Nanobody design against a SnoaL-like protein

The target is a SnoaL-like domain-containing protein from Actinomycetes, possibly a single domain of it. The site spans one face of a helix and a neighbouring stretch of beta strand.

Target sequence: MTAATREVFERYHACWEARDPDRIAELHTADSVFHLHSGQAPVRGRAAVREAAAGMFALVPDLAFTFVSLRTGEDFWVVQWKLTGTSVSGAAVDVDLADFVVVENGAVKEKHSYVDGMAMQAALASPEAAGAETH

Starting nanobody: QVQLVESGGGLVQPRGSLRLSCAASGFTFSDAPMSWYRQAPGKEREMVSTIFVSGKVTNYSDSVKGRFTISRDNAKNTVYLHMNSLKPEDTAVYYCNANSDEPIPWGQGTQVTVSS

This is the structural model for those sequences.
């Protein structure tokens, strides 16, 4: 039933809107994979998911999602967002994002995020290159 | 048949308020995220706000955050947009639509005009 998958999507996205890495990680399976397909290696397990989410919020403190579309199956969803923000280095984030998410037993088993790699990699991969001092 | 009927638009002064309604029929309203869009003359239609199935999770474009509130009443198959602190740049035809498995035809929309 796709209704159960939509319920997981809503709970999961609410945690990203709250910018709460601990709650995000709790909604992943213990062996979950999170992969930002922008030159990043995948991370595995709840602790790594927590760290990855926390890192994204630290680099882009105003990270925001604007909804475009959602398609759901029995145990997966694909959601499209416009992802916006300004990195701590001053780089603009303004990219189309698609997430392919696999659900297992009401939790996120896999999350694959696909973005415009040039804009995202500039915002996430080079905070020191922009010369910003965070303190 | 599938139908979306927007209403509640009008002419308002800056910093005024309006409440838009969208009555839906012909599809399972309670299973679909609902969105408001707007289109100003000569511009592309843009997403304004989305409300998800539970009614508890919402999403807003940056241009309307803090000023507009989306809500839904699944018993009445209706989605609302409460618009506060209106500005001339909010002038547009407002449309609702659904994230449904099948394409949902656009309604006629409702005109919102904020005087300058």
């Amino acid at each position: 039933m796709t209704a159960a998958t939509r319920e997981v999507f809503e709970r999961y996205h609410a945690c990203w809107e709250a910018r709460d890495p601990d709650r995000i990680a709790e909604l992943h399976t213990a062996d979950s994979v999170f992969h930002l397909h922008s030159g990043q290696a995948p991370v595995r397990g709840r602790a790594a998911v927590r760290e990855a989410a926390a890192g994204m919020f630290a680099l882009v403190p105003d990270l925001a999602f604007t909804f475009v579309s959602l398609r759901t199956g029995e145990d997966f969803w694909v959601v499209q967002w416009k992802l916006t923000g300004t990195s701590v280095s001053g780089a603009a984030v303004d990219v189309d994002l698609a997430d392919f998410v696999v659900v297992e037993n009401g939790a996120v088993k896999e999350k694959h995020s696909y973005v415009d790699g040039m804009a995202m990699q500039a915002a996430l991969a080079s905070p020191e290159a922009a010369g910003a001092e965070t303190h | 048949q599938v139908q979306l009927v927007e209403s509640g638009g009008g002419l308002v002064q800056p910093r005024g308020s309006l409440r838009l309604s969208c009555a839906a029929s012909g599809f399972t309203f309670s299973d679909a995220p609902m969105s408001w869009y707007r289109q100003a003359p000569g511009k592309e239609r843009e997403m304004v706000s989305t409300i998800f199935v539970s009614g508890k999770v919402t999403n807003y474009s940056d241009s309307v955050k803090g000023r507009f509130t989306i809500s839904r009443d699944n018993a009445k198959n209706t989605v609302y947009l409460h618009m506060n602190s209106l500005k001339p740049e909010d002038t547009a035809v407002y449309y609702c639509n659904a994230n449904s498995d099948e394409p949902i035809p656009w309604g006629q929309g409702t005109q919102v005009t904020v005087s300058s």

Numbering is sequential along each chain, not by an antibody scheme. Structures are computed, and every change in binding is a prediction from the modelled interface, not a measurement. Each round makes two substitutions in the best nanobody so far, the incumbent.

Round 1. When V53L/N59K is introduced, the predicted complex is far weaker, with no reliable pose. In the incumbent's CDR2, the backbone of Val53 hydrogen-bonds to target Glu10, and Asn59 bonds to the backbone of target Phe65 and Phe67. A long lysine probably cannot reproduce those short-range strand bonds.

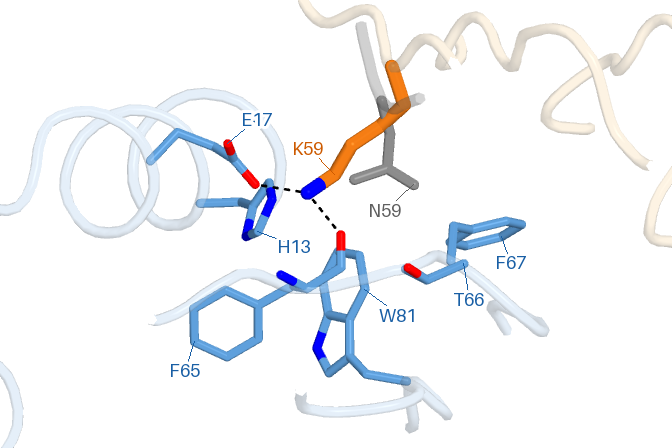
N59K near target Phe65, Thr66 and Phe67, with the old side chain gray, the new one orange and target residues blue. Here and below, any dashes link polar atoms that lie close in one sampled model; only those that persist from model to model count as bonds in the text.

Round 2. After T50S/D101E, predicted affinity is much lower and the placement uncertain. Thr50 in CDR2 rests on target Phe67, while Asp101 in CDR3 has no steady partner. Serine lacks threonine's methyl group, which may cost packing against the ring.

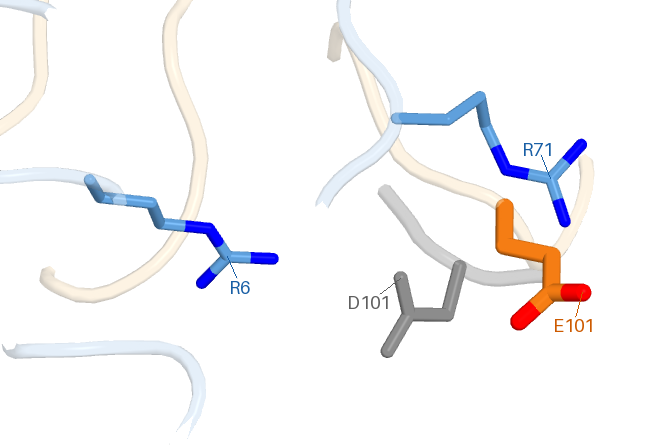
D101E, overlaid on the earlier pose, near target Arg6 and Arg71.

Round 3. The D31E/S35D variant is predicted to be a far worse binder than the incumbent, with no dependable pose. In CDR1, Asp31 only grazes target Arg6, and Ser35 target Phe67. Such slight contacts explain little, though a charge beside that ring could be costly.

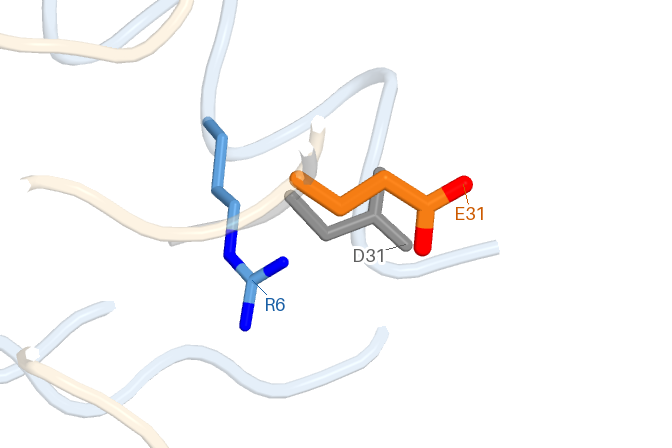
D31E, overlaid on the earlier pose, near target Arg6.

Round 4. When V53R/D101N is introduced, the modelled complex is tighter. Arg53 keeps the backbone bond to target Glu10, adding packing on Arg6 and a salt bridge with Glu7. Asn101 hydrogen-bonds to the backbone of target Thr72, where aspartate had no lasting contact. Either gain could be responsible, and both substitutions carry forward.

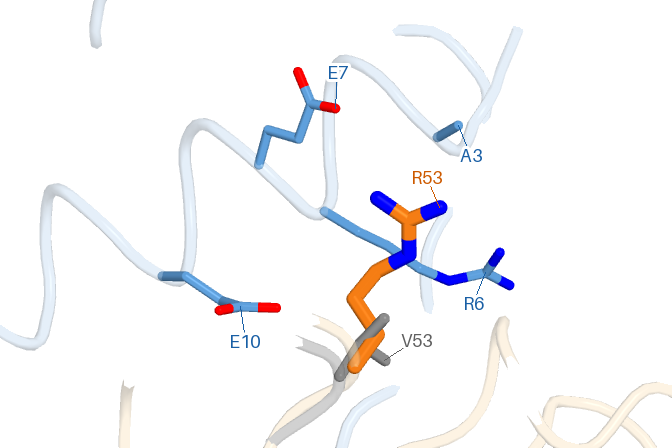
V53R beside target Arg6, Glu7 and Glu10.

Round 5. After P33L/R53A, predicted affinity is higher. Pro33 in CDR1 only brushed target Leu70, whereas Leu33 lies against Arg6 and Phe67, spanning helix and strand. Ala53 gives up the salt bridge, evidently dispensable here, but keeps its other contacts.

The surroundings adjust too. Binder Asp31 forms a salt bridge with target Arg6, binder Phe52 reaches His13, and binder Val57 reaches Ala14. Meanwhile binder Met47 and Phe52 leave target Phe67, and binder Asn99 leaves Ser69. This variant becomes the incumbent.

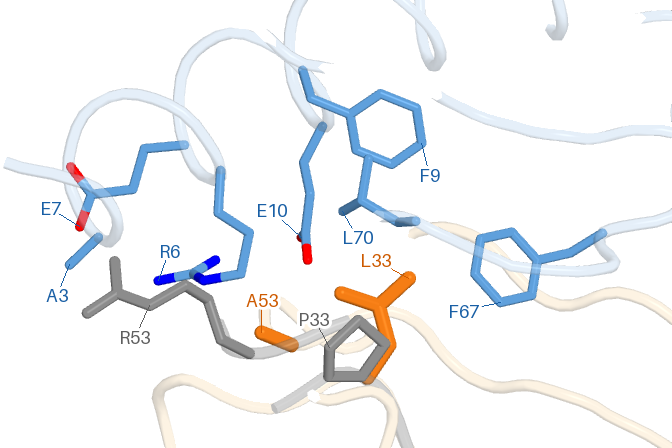
P33L/R53A among target Arg6, Glu7, Glu10, Phe67 and Leu70.

Round 6. The L33F/N59G variant is a worse predicted binder than the incumbent. Phe33 extends leucine's contacts to target Phe9, Glu10 and Leu70, but Gly59 loses the strand hydrogen bonds and packing, and binder Val57 leaves target Ala14. Extra contact in one place apparently does not repay these losses.

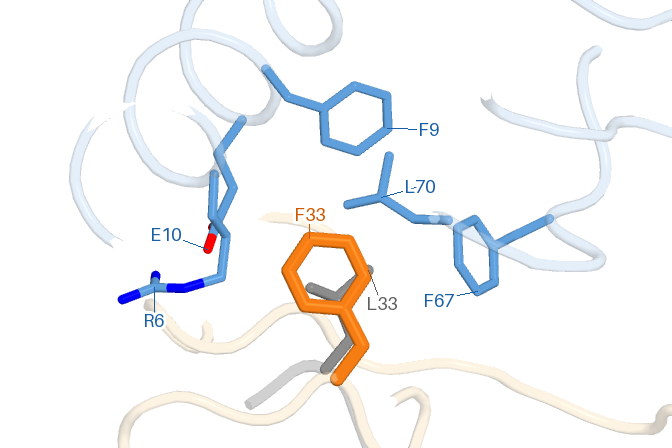
L33F among target Arg6, Phe9, Glu10, Phe67 and Leu70.

Round 7. When S54E/K56T is introduced, the computed complex is tighter. In CDR2, Glu54 keeps the backbone bond to target Glu10 but loses serine's additional hydrogen bond and brings like charges together. Position 56 has no steady contact before or after. The contacts do not explain the gain, but both substitutions are kept.

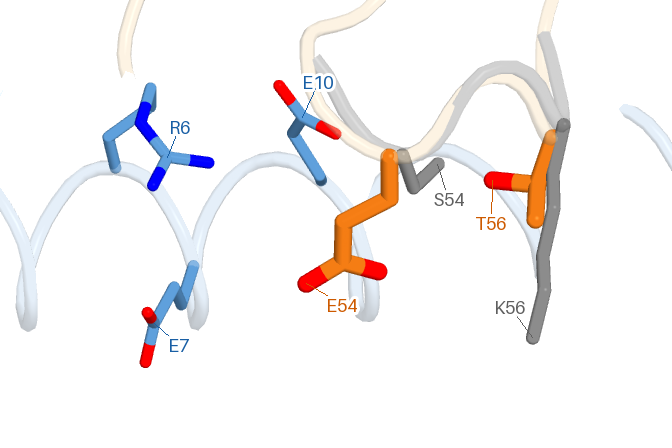
S54E/K56T near target Arg6, Glu7 and Glu10.

Round 8. After N59T/E102Y, expected affinity is higher. Thr59 drops asparagine's bond to target Phe65, retains the one to Phe67, and packs along Phe65, Thr66 and Phe67. In the framework, Met47 now meets target Phe67 and Val68, and the Tyr60 backbone bonds to Thr66. Threonine's hydroxyl and methyl plausibly suit this strand, although position 102 in CDR3 also changes, without steady contact either way. This is the new incumbent.

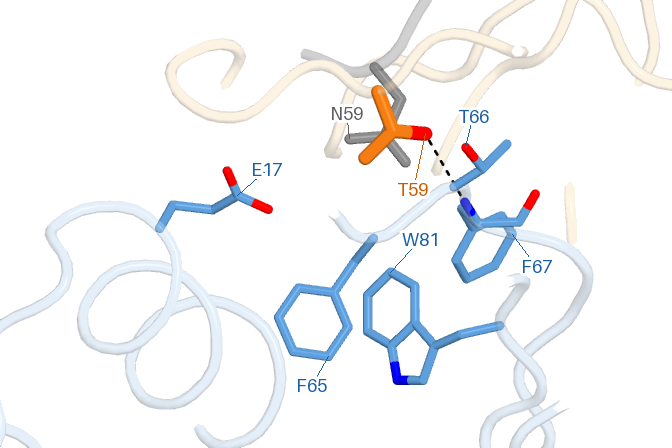
N59T alongside target Phe65, Thr66 and Phe67.

Round 9. The T50I/S100K variant is predicted to bind far worse than the incumbent, and cannot be placed reliably. Isoleucine adds bulk where Thr50 meets target Phe67. Lysine adds positive charge where the backbone of Ser100, in CDR3, bonds to target Arg71. Crowding or repulsion could be responsible.

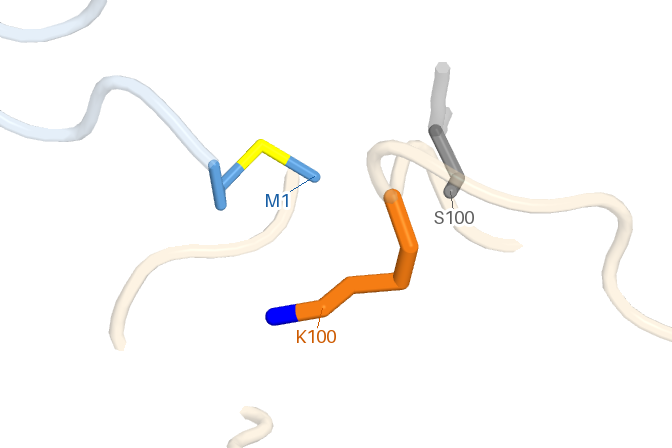
S100K, overlaid on the earlier pose, near target Met1.

Round 10. When L33W/N99D is introduced, the predicted complex is much weaker and its pose unresolved. Tryptophan may be too large for leucine's place against target Arg6 and Phe67. Asn99 in CDR3 packs on target Phe67 and Leu70 and bonds to the Leu70 backbone; aspartate puts a charge there and lacks the amide's hydrogen-bond donor.

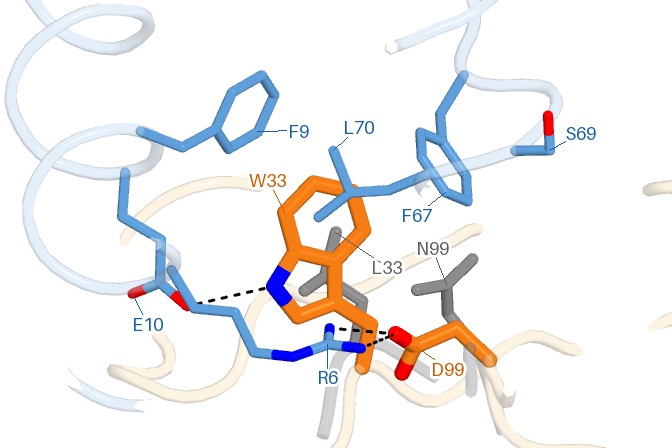
L33W/N99D among target Arg6, Phe9, Phe67 and Leu70.

Round 11. After D31S/A53D, predicted affinity is far lower, with no trustworthy pose. Serine cannot make Asp31's salt bridge with target Arg6. Aspartate replaces an alanine that touches Arg6 and bonds to Glu10, so repulsion from the helix's glutamates is plausible.

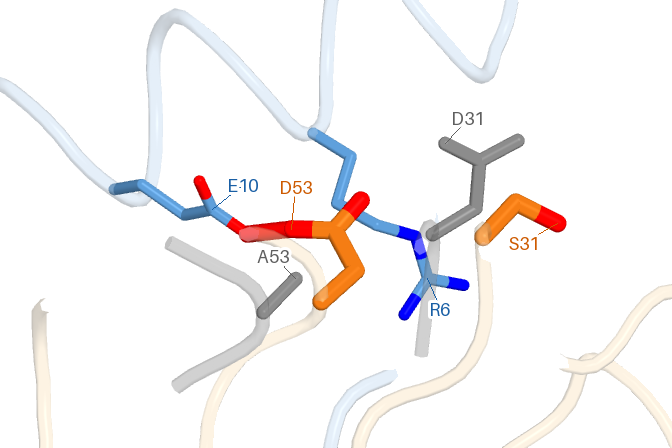
D31S/A53D near target Arg6 and Glu10.

Round 12. The D31A/Y102G variant is predicted to bind about as well as the incumbent, which stays. Ala31 loses the salt bridge but keeps the backbone bond to target Arg6, and position 102 still has no steady partner. Neither side chain appears essential, which makes A53D the likelier culprit in round 11.

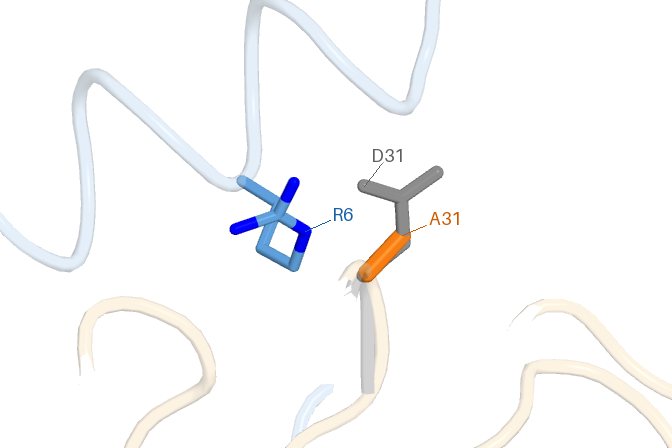
D31A beside target Arg6.

Round 13. When F52D/T59D is introduced, the modelled complex is far weaker, with no settled pose. Phe52 in CDR2 covers target Phe9, Glu10 and His13, while Thr59 lines the strand. Aspartates remove nonpolar surface from both places and bring negative charge toward target Glu10 and Glu17, probably a poor match.

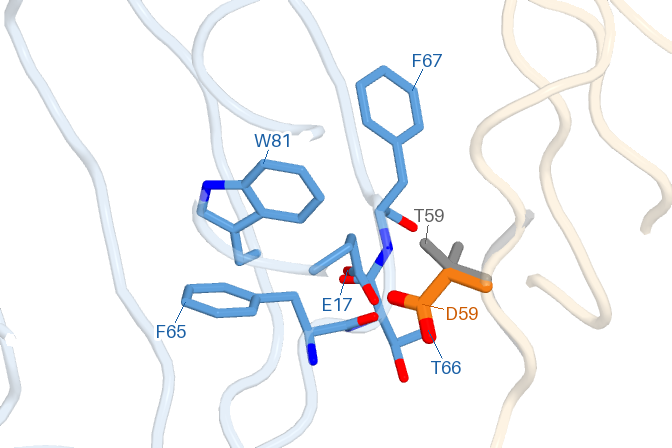
T59D, overlaid on the earlier pose, near target Glu17, Phe65, Thr66 and Phe67.

Round 14. After D31G/L33Y, computed affinity is much lower. Gly31 keeps only the backbone bond to target Arg6, as alanine did. Tyr33 adds packing on target Phe9, Glu10 and Leu70 and a hydrogen bond to Glu10. Binder Phe52, however, shifts from target His13 to Phe67, while binder Met47 loses Phe67 and Ala53 loses Arg6. The ring may displace its neighbours, or glycine may loosen the loop.

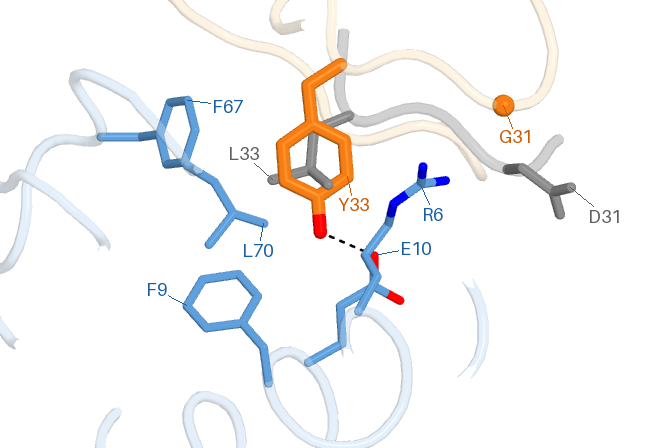
D31G/L33Y among target Arg6, Phe9, Glu10, Phe67 and Leu70.

Round 15. The S35L/N101R variant is a far worse predicted binder than the incumbent, and its placement is doubtful. Leucine may crowd the spot where Ser35 skims target Phe67. Asn101 lies against target Arg71 and bonds to the Thr72 backbone, so arginine there risks repulsion.

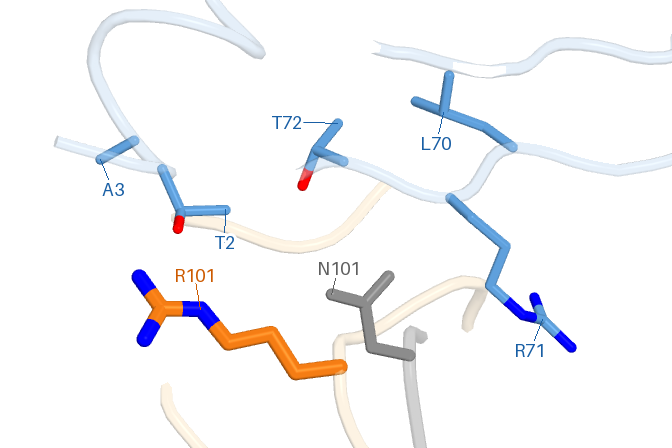
N101R near target Leu70, Arg71 and Thr72.

Round 16. When F52N/A53H is introduced, the predicted complex is far weaker and the nanobody docks differently. Both positions leave the helix. Asn52 touches target Gly39, while His53 makes a backbone bond to Gly39 and rests on Gln40 and Ala41. Losing the ring may remove an anchor for the original pose.

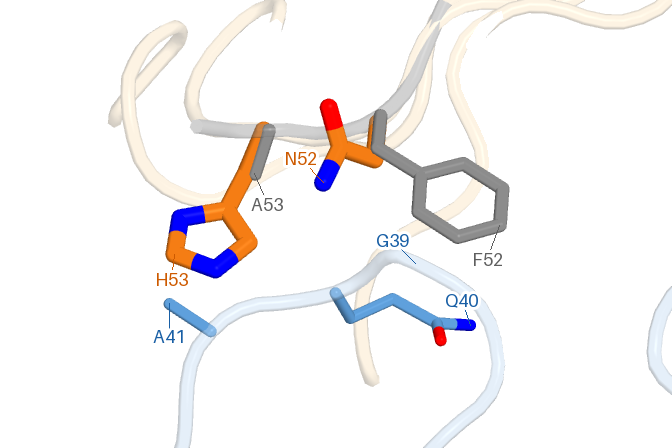
F52N/A53H, with the two binders superimposed, near target Gly39, Gln40 and Ala41.

Round 17. After E54L/T59S, expected affinity is much lower. Leu54 removes the like-charge pairing, keeps the backbone bond to target Glu10, and packs on Glu10 and Arg11. Binder Phe52 also gains target Phe67 and Trp81. Ser59 keeps its bond to Phe67 but loses threonine's strand packing, suggesting that the methyl matters, though leucine may share the blame.

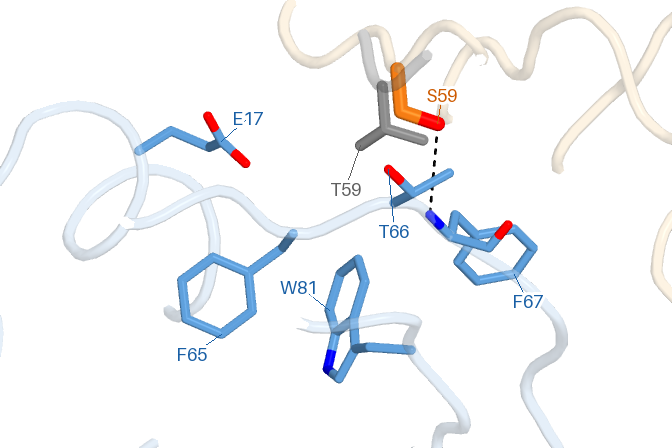
T59S near target Phe65, Thr66, Phe67 and Trp81.

Round 18. The N99Y/N101A variant is predicted to bind far worse than the incumbent, with no credible pose. Both amides that bond to the target backbone, at Leu70 and Thr72, are gone. Alanine has no side-chain donor, and tyrosine probably reaches too far.

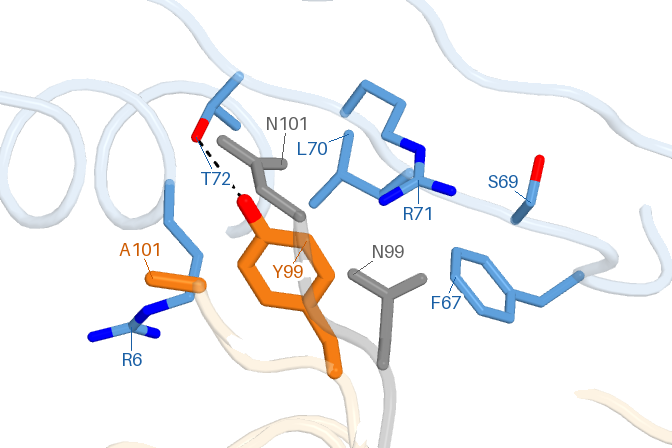
N99Y/N101A near target Phe67, Leu70, Arg71 and Thr72.

The best design overall comes from round 8 and carries P33L/V53A/S54E/K56T/N59T/D101N/E102Y. It is predicted to bind far better than the start, with a confidently modelled interface.

Final nanobody: QVQLVESGGGLVQPRGSLRLSCAASGFTFSDALMSWYRQAPGKEREMVSTIFAEGTVTTYSDSVKGRFTISRDNAKNTVYLHMNSLKPEDTAVYYCNANSNYPIPWGQGTQVTVSS

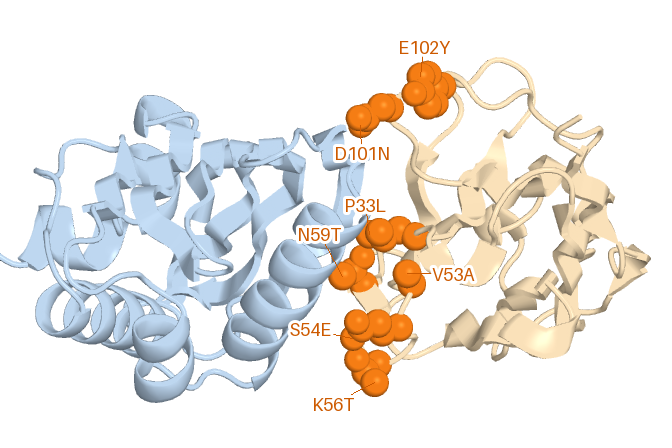
The final complex, with the target pale blue, the binder pale orange and side chains that differ from the start as orange spheres.

Because substitutions come in pairs, preferences at single positions remain inferences. Along the target strand, the predictions favor compact side chains that both pack and bond to the backbone: binder Thr59 at Phe67, Asn99 at Leu70 and Asn101 at Thr72. Target Phe67 is the hub, also met by binder Leu33, Met47 and Thr50.

On the helix, they favor an aromatic ring at binder position 52 over target Phe9, Glu10 and His13, alanine at 53, and backbone bonds from 53 and 54 to Glu10. Position 33 does best with a medium aliphatic residue against target Arg6 and Phe67. Salt bridges to the helix appear optional.

The predictions argue against aromatics at binder position 33, departures from serine at 35 or threonine at 50, aspartate at 52, 53, 59 or 99, and positive charge at 59, 100 or 101. They favor preserving the fit across helix and strand over simply adding contacts.